A binder for this site on the copper chaperone CopZ from Alkalibaculum had to cover a chemically mixed surface. A helix and adjoining loop offered aromatic, aliphatic and amide side chains, while the neighboring strands placed acidic and basic groups beside hydrophobic ones. The problem was to bury the nonpolar parts without stranding a charge or a backbone polar group. All structures and effects described here were computed predictions of the interface, not measurements.

Target sequence: MKKTRLCIDGIVDKETQDRVIHQLYNMNGIREAQLSSDKQAIEVIYDEKTSSEEINNHLQNNGYKIFK

Starting antibody Fv: VH: EVHLQQSGPELVKPGASVKMSCKTSGYSITYYSFHWMKQSHGKSLEWIGGINVANGETTYNQKFKVRATLTVGRSSSTAYMDLRSLTSEDSAVYYCVRRENYGNLRSEVWGAGTTVTVSS VL: DIVLTQSPGSLTVSLGQRATISCRASESLEFDEINFMHWYQQKPGQSPKLLIYRGSKLAFGIPARFNGSGSGTDFALTINPVEADDVATYFCQQDFDSPETFGGGTKLEIK

A model of the two together, with the target as the first chain:
Amino acid sequence: MKKTRLCIDGIVDKETQDRVIHQLYNMNGIREAQLSSDKQAIEVIYDEKTSSEEINNHLQNNGYKIFK
Amino acid sequence: EVHLQQSGPELVKPGASVKMSCKTSGYSITYYSFHWMKQSHGKSLEWIGGINVANGETTYNQKFKVRATLTVGRSSSTAYMDLRSLTSEDSAVYYCVRRENYGNLRSEVWGAGTTVTVSS
Amino acid sequence: DIVLTQSPGSLTVSLGQRATISCRASESLEFDEINFMHWYQQKPGQSPKLLIYRGSKLAFGIPARFNGSGSGTDFALTINPVEADDVATYFCQQDFDSPETFGGGTKLEIK
């Protein structure tokens, strides 16, 4: 298992948080997706069925902007 | 509220196939997966596999992968398991489980089970 | 496959007492402080019901007298106080790695 941290435009908005988490669970390999304790990012735990690149692409293809 | 209705009991001969169904009724507020579990009489549970409703992708316990096929009818909200080449060791109760995740919350709804009896 | 070993196989307690059920995993079930281990209750003639998820979190509608603890390879389910309605078999289950696996079960009885 691996972990990635996603800094997403507008993530302070509760509705955006819910939509992003919901969108992530449409992928295979997502084991846990939740708001970080500092509420600045979504933390994702995933397994070998996906990758951080695929997760980023999935969200971008669905209209979310991810920052570094 | 979500309820699962599983298909009725099956009595079959060795070598047969069965196709079990699991229909969702009630309200659903999130994305979900279906999982199938086998429980032989008086024993623990075995996980057969799961199916992601959003994209139809499956994960199988390798023990069952050759003989089991999971599908979902999204418009009917029904999950299916086709189990082939049955032997007496397949006599068990088969549960479908609807598993929903929302952030750090986990919710499961279990069907009442489908009893399969394989008799020679 | 990850093996889950439950102990004891059966347990008899008095009403109002404390019951503790152990689950030991052959590999750590912990990643990033999250434990991929869950507890189920199965009453006679019924399907299993989720009690505790991720080692310690109460499932919806489960009373607080059920408590999950432990991490990594060693986990416990504690029922305190035990009530008549708690007569059941209890299973631990992991989804850390594929295939998902279950413990052999612990049957709780009341004397």

Residues were numbered sequentially along each chain, not by an antibody convention. In the starting model, the heavy chain met the target's helix and loop from His22 to Asn28. The light chain covered the target's first three residues, along with Arg31, Glu32 and Ile45.

In step 1, predicted binding for heavy-chain T30A+Y31N with light-chain D32Q+R54N was weaker than for the starting design. No reliable pose emerged. Heavy-chain Tyr31 had rested against target His22 and Asn26, while Thr30 only grazed His22. Light-chain Asp32 and Arg54 had formed salt bridges with target Lys3 and Glu32. Losing a ring and two charge pairs plausibly explained the decline, although their shares could not be separated.

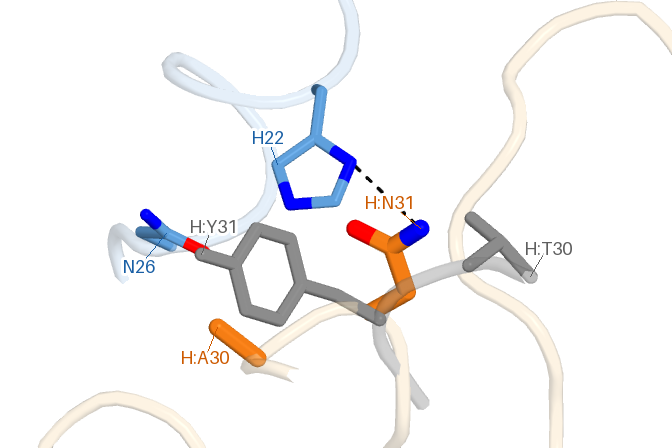
Heavy-chain Y31N and T30A are shown near target His22 and Asn26, with old side chains in gray, new ones in orange and target residues in blue. These views use one predicted model apiece and draw its polar contacts as dashes; some don't hold up in repeat predictions, and the text doesn't count them.

In step 2, heavy-chain I29P+G103K with light-chain R54L+F96D yielded a looser predicted binder, again without a dependable pose. Both heavy-chain positions had made only marginal contact. The light-chain mutations removed the charge paired with target Glu32 and put a carboxylate where Phe96 had covered target Met1. Either could have been costly, but neither was isolated.

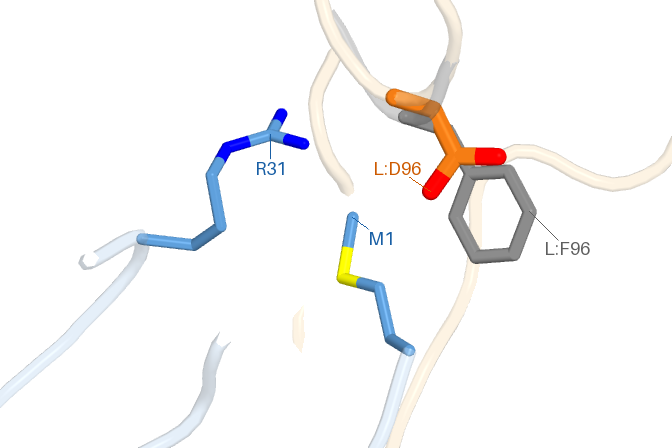
Light-chain F96D is shown with target Met1 and Arg31.

In step 3, with heavy-chain N55V+E100Y+Y102M and light-chain F36W, predicted binding went up, and the variant became the running best. Heavy-chain positions 100 and 102 had lacked steady contacts. Now Tyr100 met target Tyr25, and Met102 lay across Tyr25, Ile30, Glu32 and Ala33. Heavy-chain Val55 exchanged a hydrogen bond to the target Asn26 backbone for packing against Asn26 and Met27, and light-chain Trp36 added target Ile45 to its contacts with Met1 and Arg31. Broader nonpolar contact apparently outweighed the lost hydrogen bonds, including two from heavy-chain Asn52, although no single mutation could be credited.

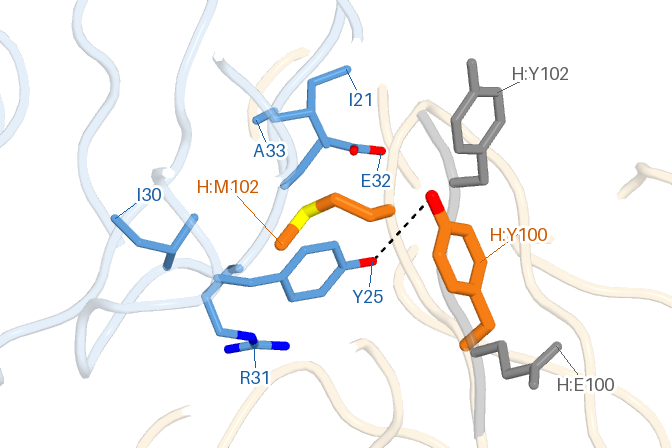
Heavy-chain Y102M and E100Y are shown near target Tyr25, Ile30, Glu32 and Ala33, with the old binder laid onto the new pose.

In step 4, heavy-chain M102T was a predicted setback relative to the running best. Threonine touched and hydrogen-bonded to target Tyr25 but no longer reached Ile30, Glu32 or Ala33, and three other heavy-chain residues lost contact with Tyr25. The short polar side chain seemed unable to fill the space that methionine had occupied.

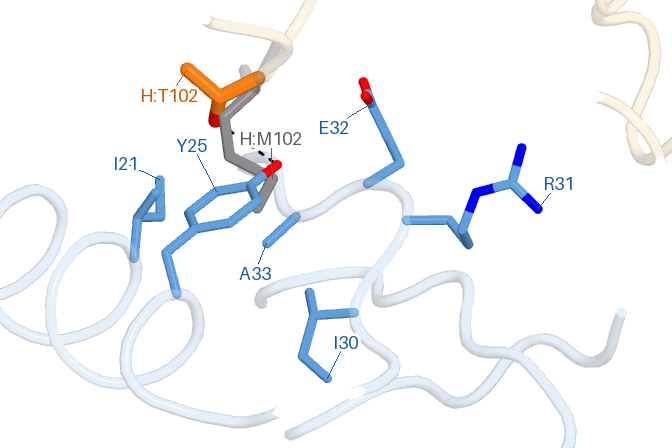
Heavy-chain M102T is shown with target Ile21, Tyr25, Ile30, Glu32 and Ala33.

In step 5, modelled binding strength for heavy-chain T59Q+Y100F+M102K with light-chain F31W was far lower than for the running best. The variant had no credible pose. Lysine brought a charge to methionine's largely nonpolar site, and tryptophan enlarged a light-chain ring already fitted against target Met1, Lys2, Lys3 and Ile45. These were likelier causes than the changes at heavy-chain Thr59, which only brushed target Lys49, or Tyr100, but the combination left this unresolved.

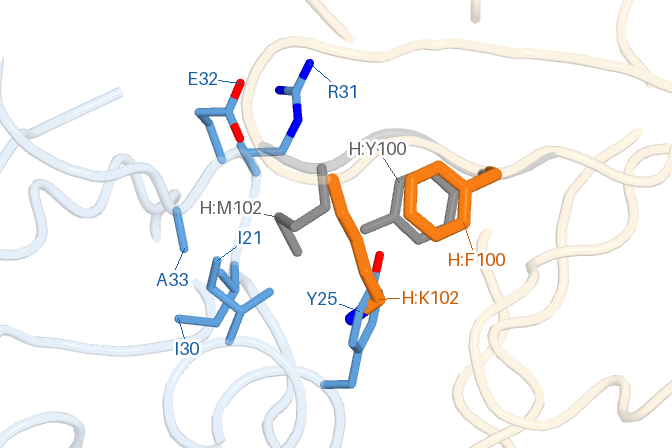
Heavy-chain M102K and Y100F are shown near target Tyr25, Ile30 and Ala33, with the variant laid onto the earlier design's pose.

In step 6, heavy-chain E57L gave a binder predicted to be looser. Glutamate in this CDR-H2 position had contacted target Asn28 and formed a salt bridge with Lys49. Leucine touched Met27 and Asn28 but gave up the charge pair, while heavy-chain Val55 lost its own contact with Met27. The ionic partner appeared more useful here than added hydrophobicity.

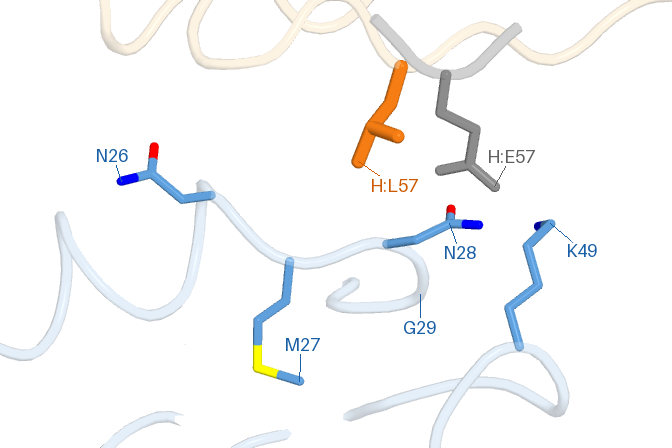
Heavy-chain E57L is shown with target Met27, Asn28 and Lys49.

In step 7, computed binding rose with heavy-chain N104G, which was carried forward. Both residues hydrogen-bonded to target Glu32 through their backbone, so that bond did not require the asparagine side chain. Heavy-chain Met102 gained target Ile21, Ala54 shifted from target Tyr25 to Asn26, and Tyr100 lost Tyr25. Glycine may have let CDR-H3 settle more comfortably against the target.

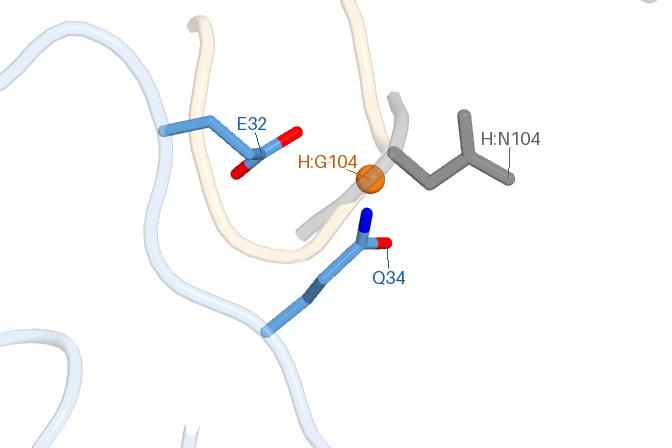
Heavy-chain N104G is shown with target Glu32 and Gln34.

In step 8, heavy-chain G103F was neither a gain nor a loss in predicted binding, and glycine was retained. The ring reached target Asp18, Ile21 and His22, and the backbone hydrogen bond with Ala33 survived. However, the bond to Glu32 disappeared, and heavy-chain Met102 moved from target Ile30 and Ala33 toward His22. The new contacts seemed merely to offset those displaced.

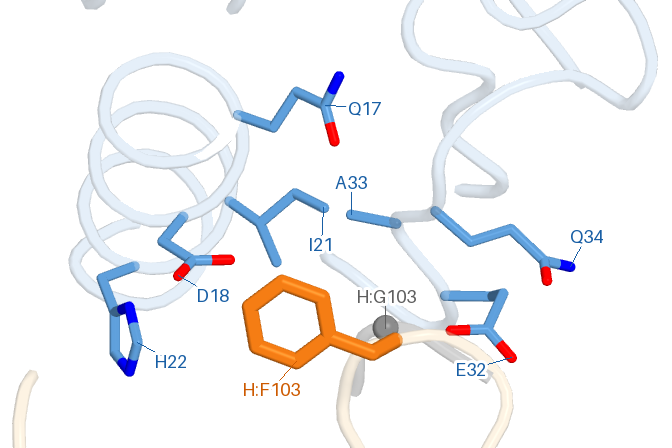
Heavy-chain G103F is shown with target Asp18, Ile21, His22, Glu32 and Ala33.

In step 9, predicted binding for heavy-chain V55D with light-chain D32S+D95G+F96A fell far below the running best. No trustworthy pose was obtained. The mutations put a charge where valine had met target Asn26 and Met27, removed the salt bridge to Lys3, and took the aromatic cover from Met1. They also changed both CDR-L3 residues whose backbones bound target Arg31. The damage could not be assigned to any one change.

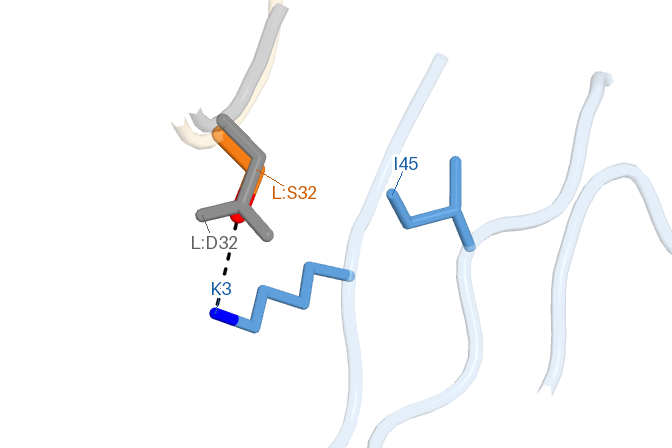
Light-chain D32S is shown with target Lys3 and Ile45.

In step 10, heavy-chain M102Y, which restored the starting residue, yielded a looser binder in the model. Tyrosine kept target Ile21 and Tyr25 and added packing and a hydrogen bond with His22, but lost Ile30 and Ala33. As with threonine, a new hydrogen bond apparently did not compensate for leaving those nonpolar residues, which the flexible methionine could reach.

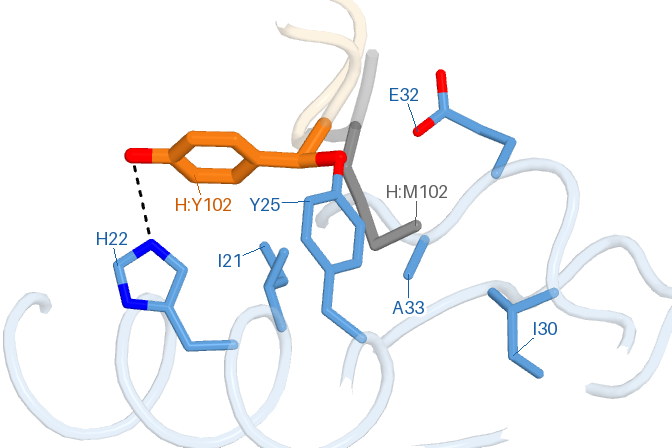
Heavy-chain M102Y is shown with target Ile21, His22, Tyr25, Ile30 and Ala33.

In step 11, predicted binding went down with light-chain D95G alone. The backbone hydrogen bond to target Arg31 persisted, but light-chain Asp32 and Trp36 both lost contact with target Ile45. The position's own contacts did not explain the result. Aspartate may have helped hold the light-chain loops in place.

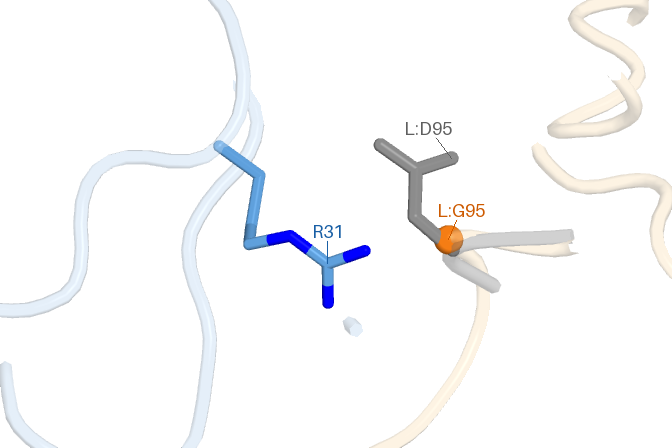
Light-chain D95G is shown with target Arg31.

In step 12, light-chain R54F was a move backward in modelled binding. The CDR-L2 arginine had formed a salt bridge with target Glu32, whereas phenylalanine scarcely reached that residue. This single mutation supported a need for positive charge here, consistent with the weaker predictions for the combinations containing asparagine or leucine at this position.

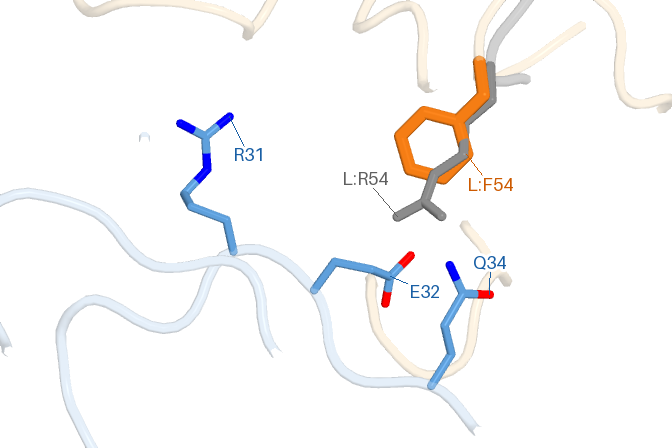
Light-chain R54F is shown with target Arg31, Glu32 and Gln34.

In step 13, expected binding strength for heavy-chain G104K was lower than for the running best. Lysine kept the backbone hydrogen bond to target Glu32 and added contact with Gln34, but formed no salt bridge. Heavy-chain Met102 lost target Ile30 and Ala33, and heavy-chain Tyr31 lost target Tyr25. Since glycine had also outperformed asparagine, a side chain here probably disturbed the seating of the loop.

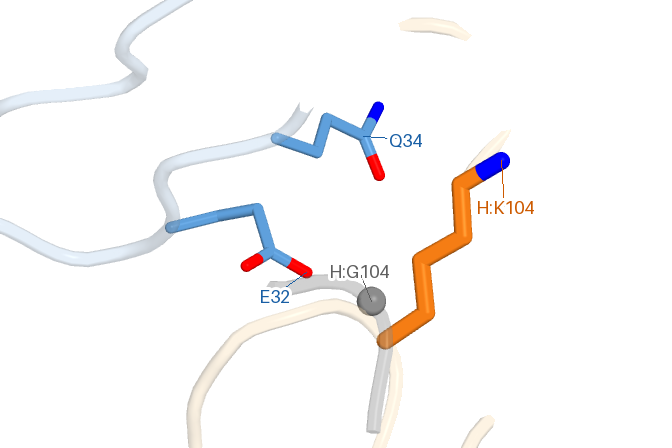
Heavy-chain G104K is shown with target Glu32 and Gln34.

In step 14, light-chain I34L yielded a binder predicted to be about equivalent to the running best, and it was not adopted. Both isomers lay only loosely against target Gln34 and Ile45, so their different branching probably mattered little.

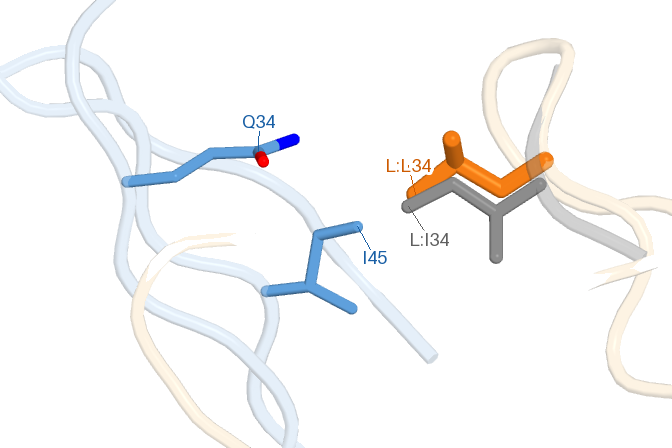
Light-chain I34L is shown with target Gln34 and Ile45.

In step 15, with heavy-chain N52K, predicted binding increased, and the mutation was kept. Asparagine had by then only rested against target Tyr25. The longer lysine hydrogen-bonded to the backbone of target Ile30, and heavy-chain Glu57 gained a bond to the Gly29 backbone. These bonds apparently outweighed Glu57's closer approach to the similarly charged target Asp47.

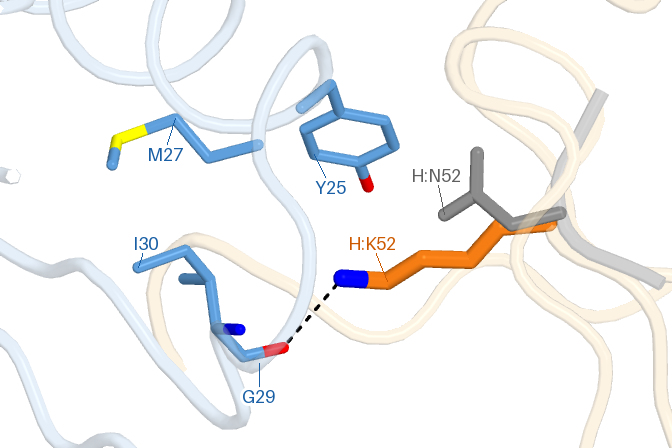
Heavy-chain N52K is shown with target Tyr25, Met27, Gly29 and Ile30.

This variant was the best overall, with a confidently modelled interface and far stronger predicted binding than the start. It carried heavy-chain N52K+N55V+E100Y+Y102M+N104G and light-chain F36W.

Final sequence: VH: EVHLQQSGPELVKPGASVKMSCKTSGYSITYYSFHWMKQSHGKSLEWIGGIKVAVGETTYNQKFKVRATLTVGRSSSTAYMDLRSLTSEDSAVYYCVRRYNMGGLRSEVWGAGTTVTVSS VL: DIVLTQSPGSLTVSLGQRATISCRASESLEFDEINWMHWYQQKPGQSPKLLIYRGSKLAFGIPARFNGSGSGTDFALTINPVEADDVATYFCQQDFDSPETFGGGTKLEIK

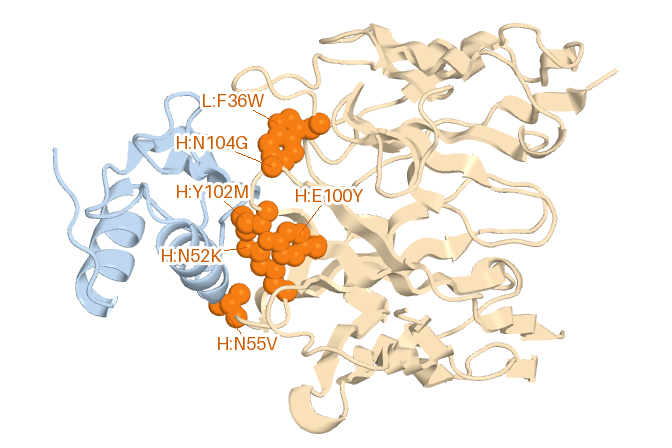
The whole final complex is shown with the target in pale blue, the binder in pale orange and side chains that differ from the start as orange spheres.

The predictions favored a flexible, nonpolar side chain at heavy-chain 102, spanning target Ile21, Tyr25, Ile30 and Ala33. They also favored glycine at heavy-chain 104, a long hydrogen-bond donor at heavy-chain 52, and aspartate over glycine at light-chain 95. Complementary charges were preferred at heavy-chain Glu57, opposite target Lys49, and light-chain Arg54, opposite target Glu32. Several other contacts were retained but never tested alone: light-chain Asp32 with target Lys3, the light-chain rings at 31, 36 and 96 around target Met1, heavy-chain Tyr31 against the helix, and heavy-chain Val55 against target Asn26 and Met27.

Extra bulk at heavy-chain 103 and an isomer swap at light-chain 34 offered no predicted benefit. The models argued against replacing salt bridges with hydrophobic groups, adding a side chain at heavy-chain 104, or trading methionine's reach into target Ile30 and Ala33 for a hydrogen bond on the helix.